Side-chain substitutions in an antibody Fv designed against ferrous iron transport protein A

The target is ferrous iron transport protein A from Lachnospiraceae, a small protein associated with bacterial iron uptake. The site spans helical and strand surfaces and a neighbouring loop. All structures and outcomes described here come from computation, not experiment.

Target sequence: MDMTIPLSKTKEGSKSTVIKLCSKGVMRRRFQDIGITEGTRIECIKKSPLGDPCAYLIGGTLIAIRNDDAKDIIVKIGR

Starting design: VH: DVKLVESGGGLVKLGGSLKLSCAASGFTFSSYYMSWVRQTPEKRLELVAVINKDGSKTYYPDTVKGRFTISRDNAQNTLYLQMSSLKSEDTALYYCARGQKSSYLVAEYWGQGTTLTVSS VL: DVVMTQTPLSLPVSLGDQASISCRSSQSLFQILQGNDLHWYLQKPGQSPKLLIYKVSNRASGVPDRFSGSGSGTDFTLKISRVEAEDLGVYFCSQTSHLPPTFGGGTKLEIK

Co-folded model of the target and the binder:
């Protein structure tokens, strides 16, 4: 069984697929505008030295997302 | 009211050590990132160290990495900066700063500072 | 490290004048989702710095609306619509888009 967790809990180097976008309001719209929807593939590239924010590779673009926002993106790990 | 009071500054010889303290009051200390920022005699501002809410993560620029240690005691509402292997370029006024809740690297509140002078 | 360059270094004004301070970064401060992490501080004579503007254009609590910030990427501006005596001091820009966070060299606003 593939594990489902918040994106904010994924480890550096992990690849995941968006299962559900739980964000609401303005942040939900912003995520959708940059291409975060169900089925989007996301790689956790680097965690900041302070542990927040983290850099994710999404659609070929490196995007920093705060843990408070990334927690609302539910992903499954693996293929 | 948010209050940050630094102490422990003084005159230290090259290669010496000194520990700074910052007493915090007027807010829930453990809910905020804290930092040390210094102002050189030329009045330039430089980040020295950052620490997260529970003290588990820290950041240092290369200029002080390995020589300075930021720490916090959330039970005593106190922030610390342990400095060692001091150099002349470490002479500065050292400020304790509280990070903004939404933008934790933004220094929202500053203390009055404590002076470190490094002499040969 | 990202170098922050402020101009002018000194800005003499008369009370009631408009003042404009420029801050330029050696690298773009723009981040997808986060925007530009460019901030302004004021250090009044004999005081510690105080946060004035964060994330380009957001005024900190208690900052009057005669202060406004603008810009993006590498070029940023702080404007004071009508300078008052309490506005005198040194203004610093600061970036937190890149580690280490860095500060500009300061602009001294002073009365002619």

Numbering runs sequentially along each chain and does not follow an antibody scheme. Binder residues always carry VH or VL, and residues without a chain label belong to the target. The site includes helical Met27, Arg30, Phe31, Ile34 and Asp68, strand residues Thr61 and Ile63 to Arg66, and the loop from Pro49 to Pro53.

In the starting design, VH Val50, VH Lys57 and VH Tyr59 of CDR-H2 surround target Leu50, while VH Tyr59 and VL Leu99 touch Pro49. CDR-H3 reaches the same loop and Arg66. CDR-L1 covers the helix and strand through VL Ile32, VL Leu33 and VL Gln34.

The first mutant, VL I32D, is a poorer predicted binder than the starting design. The CDR-L1 isoleucine rests against target Ile63, and with aspartate in its place the complex cannot be modelled reliably. A likely reason is that a carboxylate gives up its contact with water and finds no polar partner on this hydrocarbon side chain.

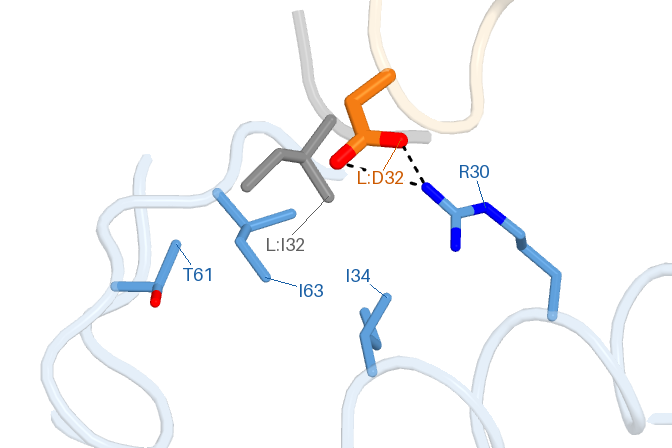
VL I32D near target Arg30, Ile34, Thr61 and Ile63, with the old side chain in gray, the new one in orange and target residues in blue. The close-ups each come from a single predicted structure, whose polar contacts are dashed; the discussion ignores those that don't recur across predictions.

With VH Y104D and VH L105V together, predicted binding is far weaker. In CDR-H3, VH Tyr104 lies against Leu50, Asp52, Pro53 and Arg66 and hydrogen bonds to the Asp52 backbone, whereas VH Leu105 only grazes Leu50. No dependable binding mode emerges for the mutant. Removing the ring and placing an acid near Asp52 is a plausible cause, although the two substitutions cannot be separated.

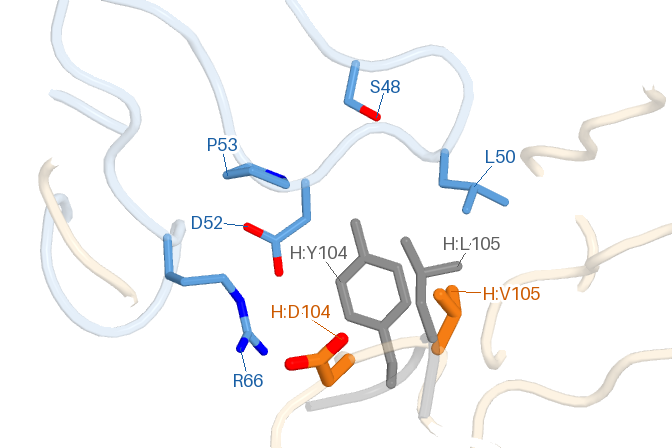
VH Y104D and VH L105V, overlaid on the earlier design's pose, with target Leu50, Asp52, Pro53 and Arg66.

VH V50S leaves predicted binding essentially unchanged. Serine touches target Leu50 as valine does, and VH Tyr33 in CDR-H1 gains a hydrogen bond to the Leu50 backbone. The new bond may offset the smaller nonpolar surface. The starting design remains the best design so far.

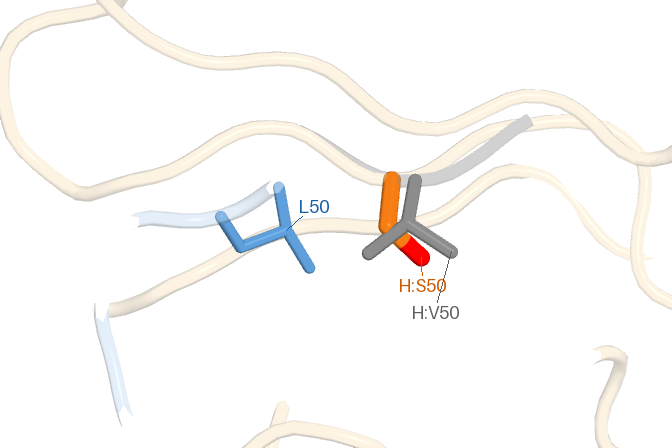
VH V50S beside target Leu50.

The mutant combining VH Y33I and VH Y104V ranks worse. VH Tyr33 lightly touches Leu50 and Asp52, but isoleucine makes no lasting contact. Valine at VH position 104 loses the hydrogen bond and the packing against the loop, and merely brushes Arg66. VL Leu33 also loses contact with Arg30. These short, nonpolar side chains probably cannot reach the loop as the tyrosines do, though the share of each is unknown.

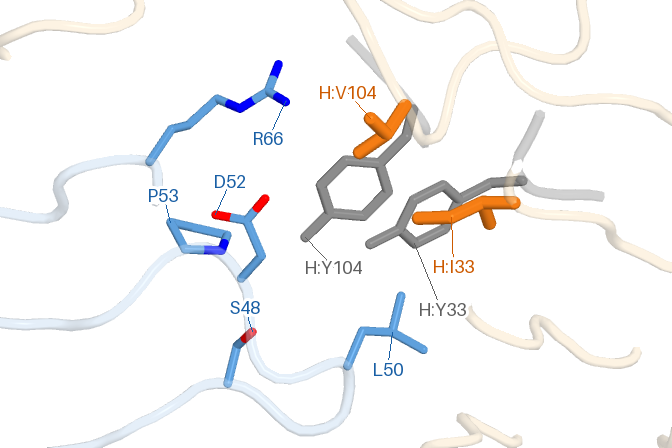
VH Y33I and VH Y104V with target Leu50, Asp52, Pro53 and Arg66.

VH S102P is expected neither to help nor to hurt. This CDR-H3 residue hydrogen bonds to Arg66 through its backbone, and proline preserves the bond, which suggests that the serine hydroxyl is dispensable. VL Leu33 gains a backbone hydrogen bond to Arg30, without an evident benefit.

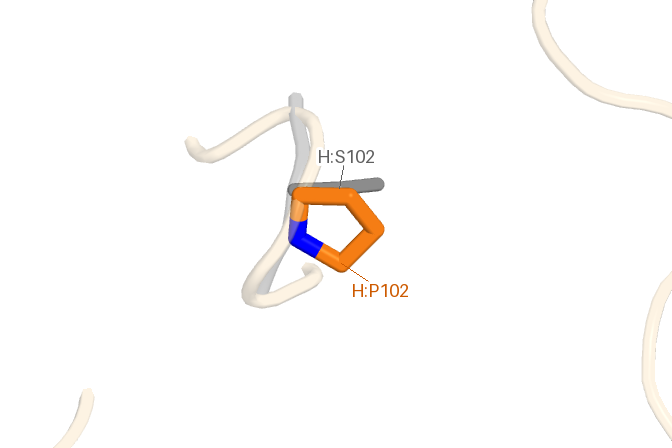
VH S102P, with no target residue near enough to be drawn.

Pairing VH S102I with VH Y104H gives a mutant that ranks about level with the starting design. Isoleucine keeps the backbone bond to Arg66. Histidine hydrogen bonds to Asp52 and packs against it, but lacks the tyrosine's contacts with Leu50, Pro53 and Arg66. VH Tyr33 again bonds to the Leu50 backbone. Polar gains may balance lost packing, and the pair is not retained.

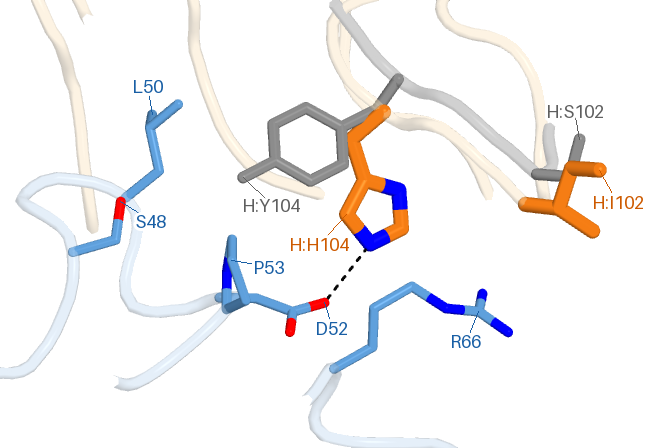
VH S102I and VH Y104H with target Leu50, Asp52, Pro53 and Arg66.

The mutant carrying VL L33I and VL Q34I is a better predicted binder and becomes the best design so far. VL Ile33 keeps the leucine's contacts with target Arg30, Phe31, Ile34 and Ile63, and exchanges Ile65 for Met27. VL Ile34 gives up the glutamine's hydrogen bond to the Ala64 backbone and instead packs against Pro53, Ala64 and Arg66.

The surrounding contacts also shift. VL Asp37 forms a salt bridge with Arg66, VH Lys57 reaches Gly51, and VH Ser102 loses its backbone bond to Arg66. VL Lys55 now sits near Arg66, bringing two positive charges together. Broader nonpolar coverage and the salt bridge probably outweigh the costs, but neither substitution can be credited alone.

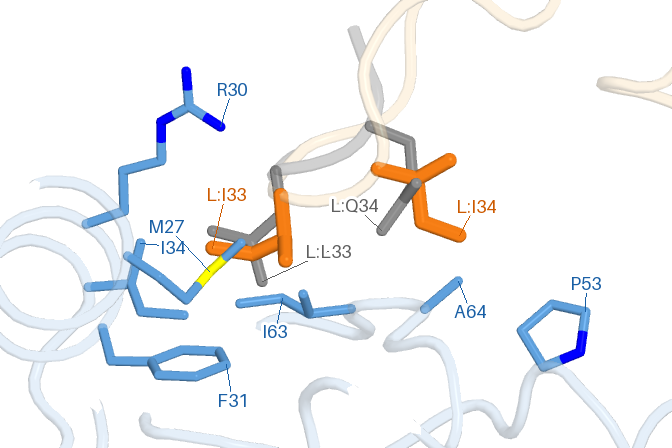
VL L33I and VL Q34I with target Met27, Arg30, Phe31, Ile34, Pro53, Ile63 and Ala64.

On this new background, VL I34Q with VL D37L is expected to hurt considerably. The restored glutamine touches Arg66 but not Pro53 or Ala64, and leucine in CDR-L1 has no stable target contact to replace the salt bridge. VH Ser102 and VH Tyr104 regain contacts with Arg66, and VL Lys55 no longer sits close to it. VL Ile33 trades packing on Arg30 for a backbone hydrogen bond, and VH Lys57 leaves Gly51. These adjustments apparently cannot make up for the lost packing and charge pairing.

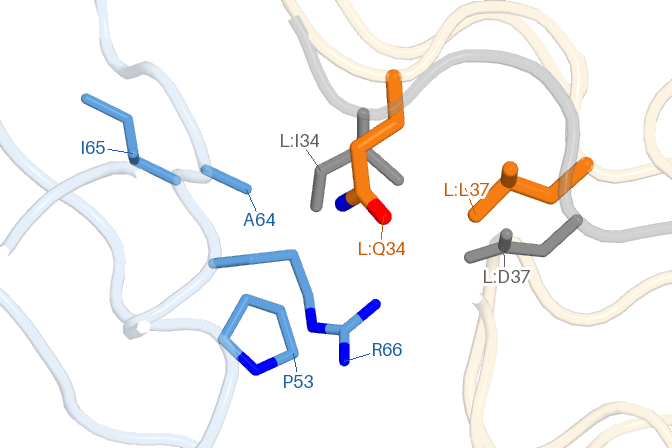
VL I34Q and VL D37L with target Pro53, Ala64, Ile65 and Arg66.

Predicted binding is weaker when VL I32L is combined with VL D37S. Leucine keeps the contact with Ile63 and adds one with target Ile34, while serine makes no consistent contact and the bridge to Arg66 disappears. Since the nonpolar contact survives, the missing charge is the more likely cause, although the leucine may contribute.

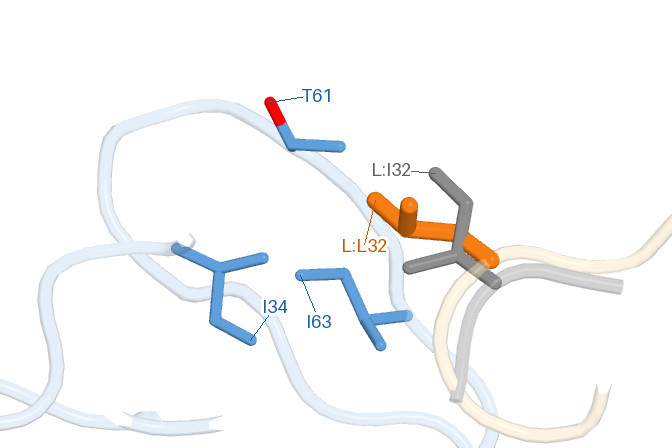
VL I32L with target Ile34, Thr61 and Ile63.

VH Y104F together with VL I32A ranks worse than the best design so far. In that design, VH Tyr104 packs against Leu50 and Asp52. Phenylalanine does the same but has no hydroxyl to bond to the Asp52 backbone. Alanine at VL position 32 falls short of Ile63, and VH Lys57 loses Gly51. Either the missing hydrogen bond or the reduced packing could account for the result.

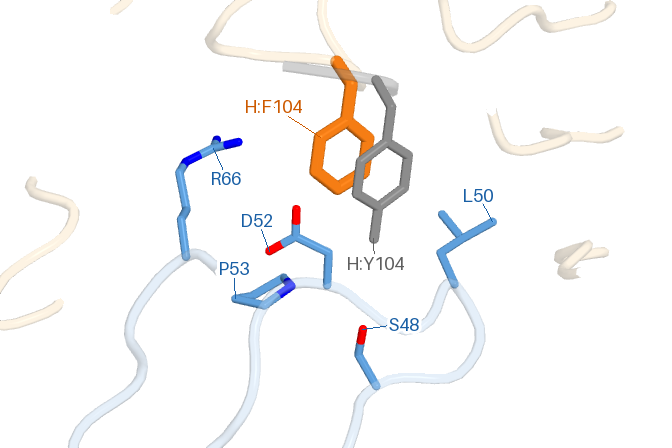
VH Y104F with target Leu50, Asp52, Pro53 and Arg66.

Introducing VL I32M and VL I34F yields a much poorer predicted binder. The two isoleucines cover Ile63 and the surface formed by Pro53, Ala64 and Arg66, and their replacement leaves no trustworthy model of the complex. Both new side chains are nonpolar, so shape may be the difficulty, with a long methionine or a bulky ring fitting badly where a compact branched residue sits.

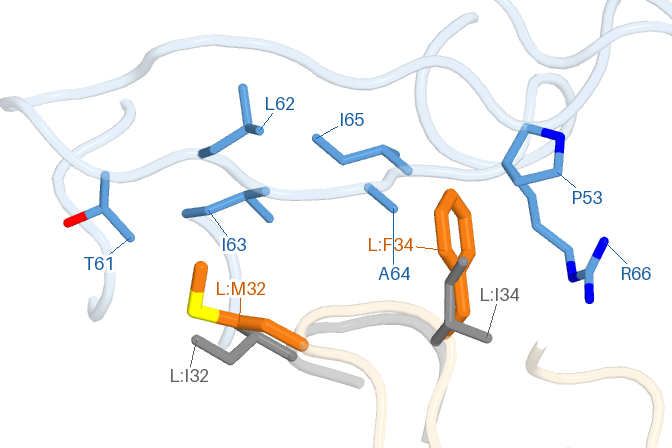
VL I32M and VL I34F, overlaid on the earlier design's pose, with target Pro53 and Thr61 to Arg66.

VH S102R makes no appreciable difference to predicted binding. The serine has only a glancing contact with Arg66, whereas arginine forms a salt bridge with Asp68. The cost of ordering and desolvating a long side chain may cancel the attraction. The substitution is not carried forward.

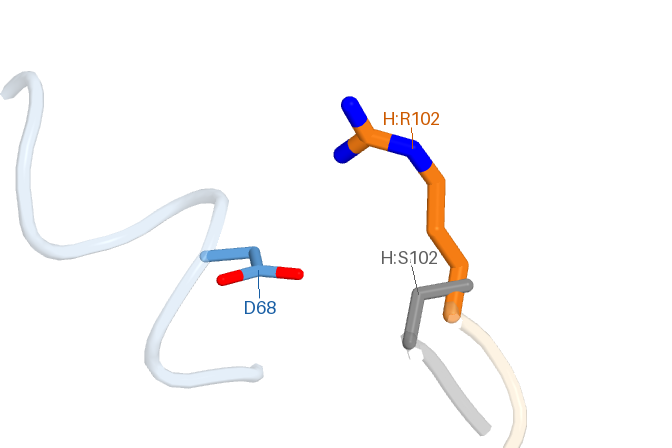
VH S102R and target Asp68.

VH Y104H alone strengthens predicted binding, and this mutant is now the best design so far. Histidine drops the tyrosine's contact with Leu50 and its bond to the Asp52 backbone, and instead hydrogen bonds to Asp52 itself while packing against it. VH Ser102 gains a contact with Asp68. A compact polar ring appears well suited to this acidic residue. The earlier neutral result involved VH S102I and the original CDR-L1, so the benefit seems to depend on context, perhaps because VL Ile34 now covers Pro53 and Arg66.

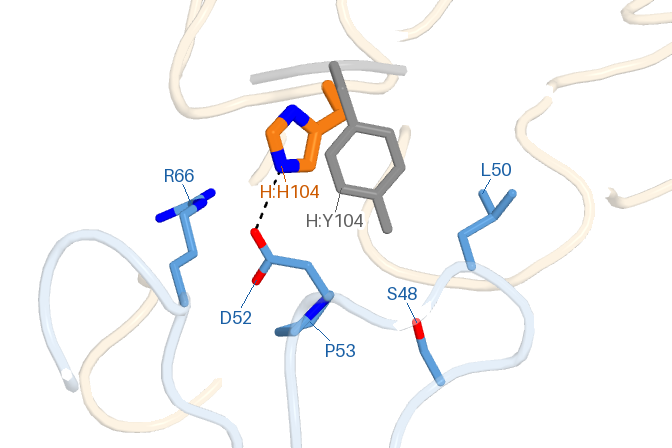
VH Y104H with target Leu50, Asp52, Pro53 and Arg66.

The mutant with VH V50S and VL K55Q ranks better and replaces the best design so far. Serine maintains the contact with Leu50, and VH Leu105 now packs there too. In CDR-L2, the lysine's positive charge near Arg66 gives way to a neutral glutamine that scarcely touches it. Relief of repulsion is an attractive explanation, since VH V50S alone is neutral in the starting design, but VL K55Q is not tested separately.

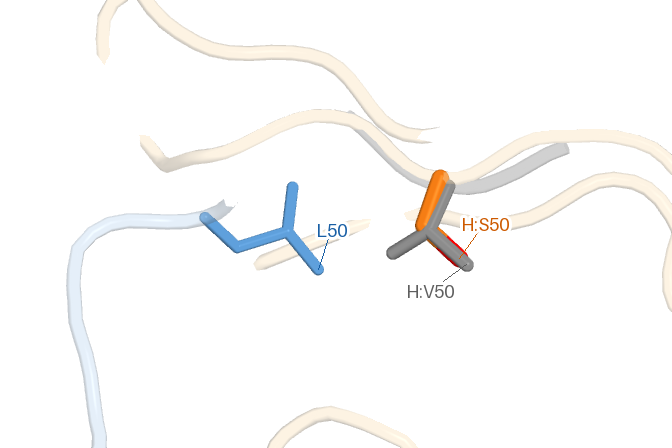
VH V50S next to target Leu50.

VH K57F is expected to hurt. Phenylalanine contacts Leu50 and Gly51 just as lysine does, so the local contacts do not explain the result. Elsewhere VL Ile32 loses its contact with Ile63, which may mean that the rigid ring shifts how the Fv sits.

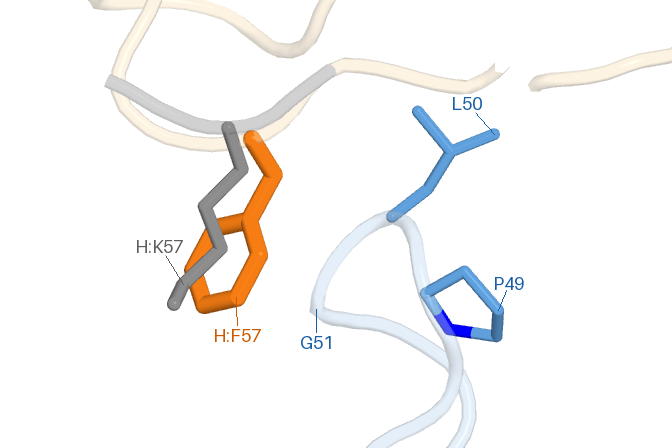
VH K57F with target Pro49, Leu50 and Gly51.

With VL D37L as the only substitution, predicted binding is much weaker. The aspartate's salt bridge with Arg66 is lost, and leucine finds no steady partner. This isolates a substitution previously seen in a pair and, with the poorer result for the mutant containing VL D37S, supports the inference that Arg66 needs a nearby negative charge.

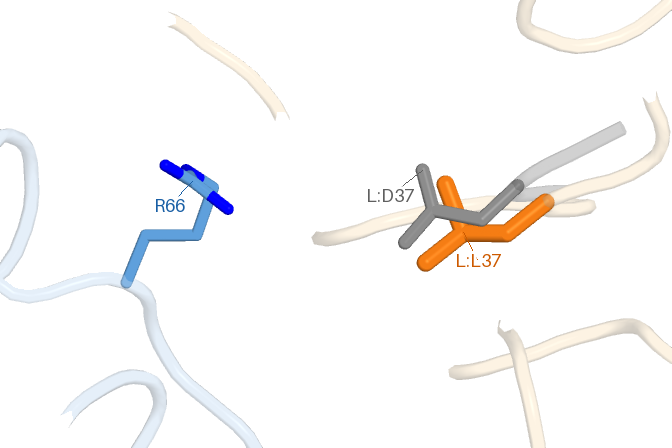
VL D37L and target Arg66.

The best design overall carries VH V50S, VH Y104H, VL L33I, VL Q34I and VL K55Q. It is a far better predicted binder than the starting design, and its interface is modelled with confidence.

Final design: VH: DVKLVESGGGLVKLGGSLKLSCAASGFTFSSYYMSWVRQTPEKRLELVASINKDGSKTYYPDTVKGRFTISRDNAQNTLYLQMSSLKSEDTALYYCARGQKSSHLVAEYWGQGTTLTVSS VL: DVVMTQTPLSLPVSLGDQASISCRSSQSLFQIIIGNDLHWYLQKPGQSPKLLIYQVSNRASGVPDRFSGSGSGTDFTLKISRVEAEDLGVYFCSQTSHLPPTFGGGTKLEIK

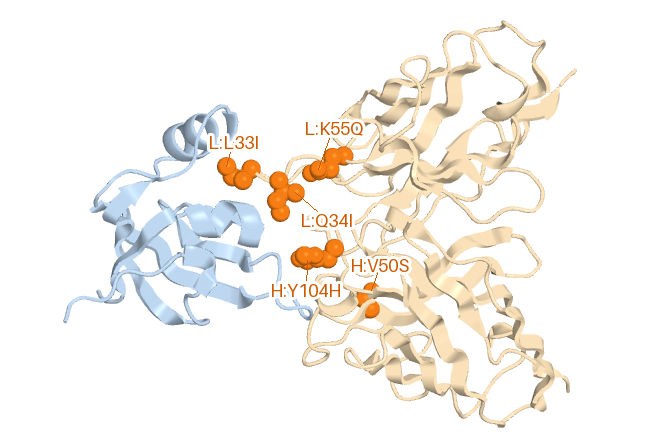
The whole final complex, with the target in pale blue, the binder in pale orange and side chains that differ from the start as orange spheres.

For this target, the predictions favor compact, branched nonpolar side chains at VL positions 32 to 34. Three isoleucines cover the helical face from Met27 to target Ile34, the strand from Ile63 to Arg66, and Pro53. Arg66 is best met by an acid at VL position 37, probably with a neutral residue at VL position 55. Asp52 suits a ring that can hydrogen bond at VH position 104, with histidine preferred once the isoleucines are in place. The Pro49 to Gly51 segment is enclosed by VH Tyr33, VH Ser50, VH Lys57, VH Tyr59, VH Leu105 and VL Leu99, while VH position 102 tolerates varied side chains.

The clearest things to avoid, according to the predictions, are removing the acid at VL position 37, placing an acid at VL position 32 and putting phenylalanine at VH position 57. Paired substitutions also argue, less directly, against aspartate, valine or phenylalanine at VH position 104, and against shrinking or enlarging the CDR-L1 isoleucines.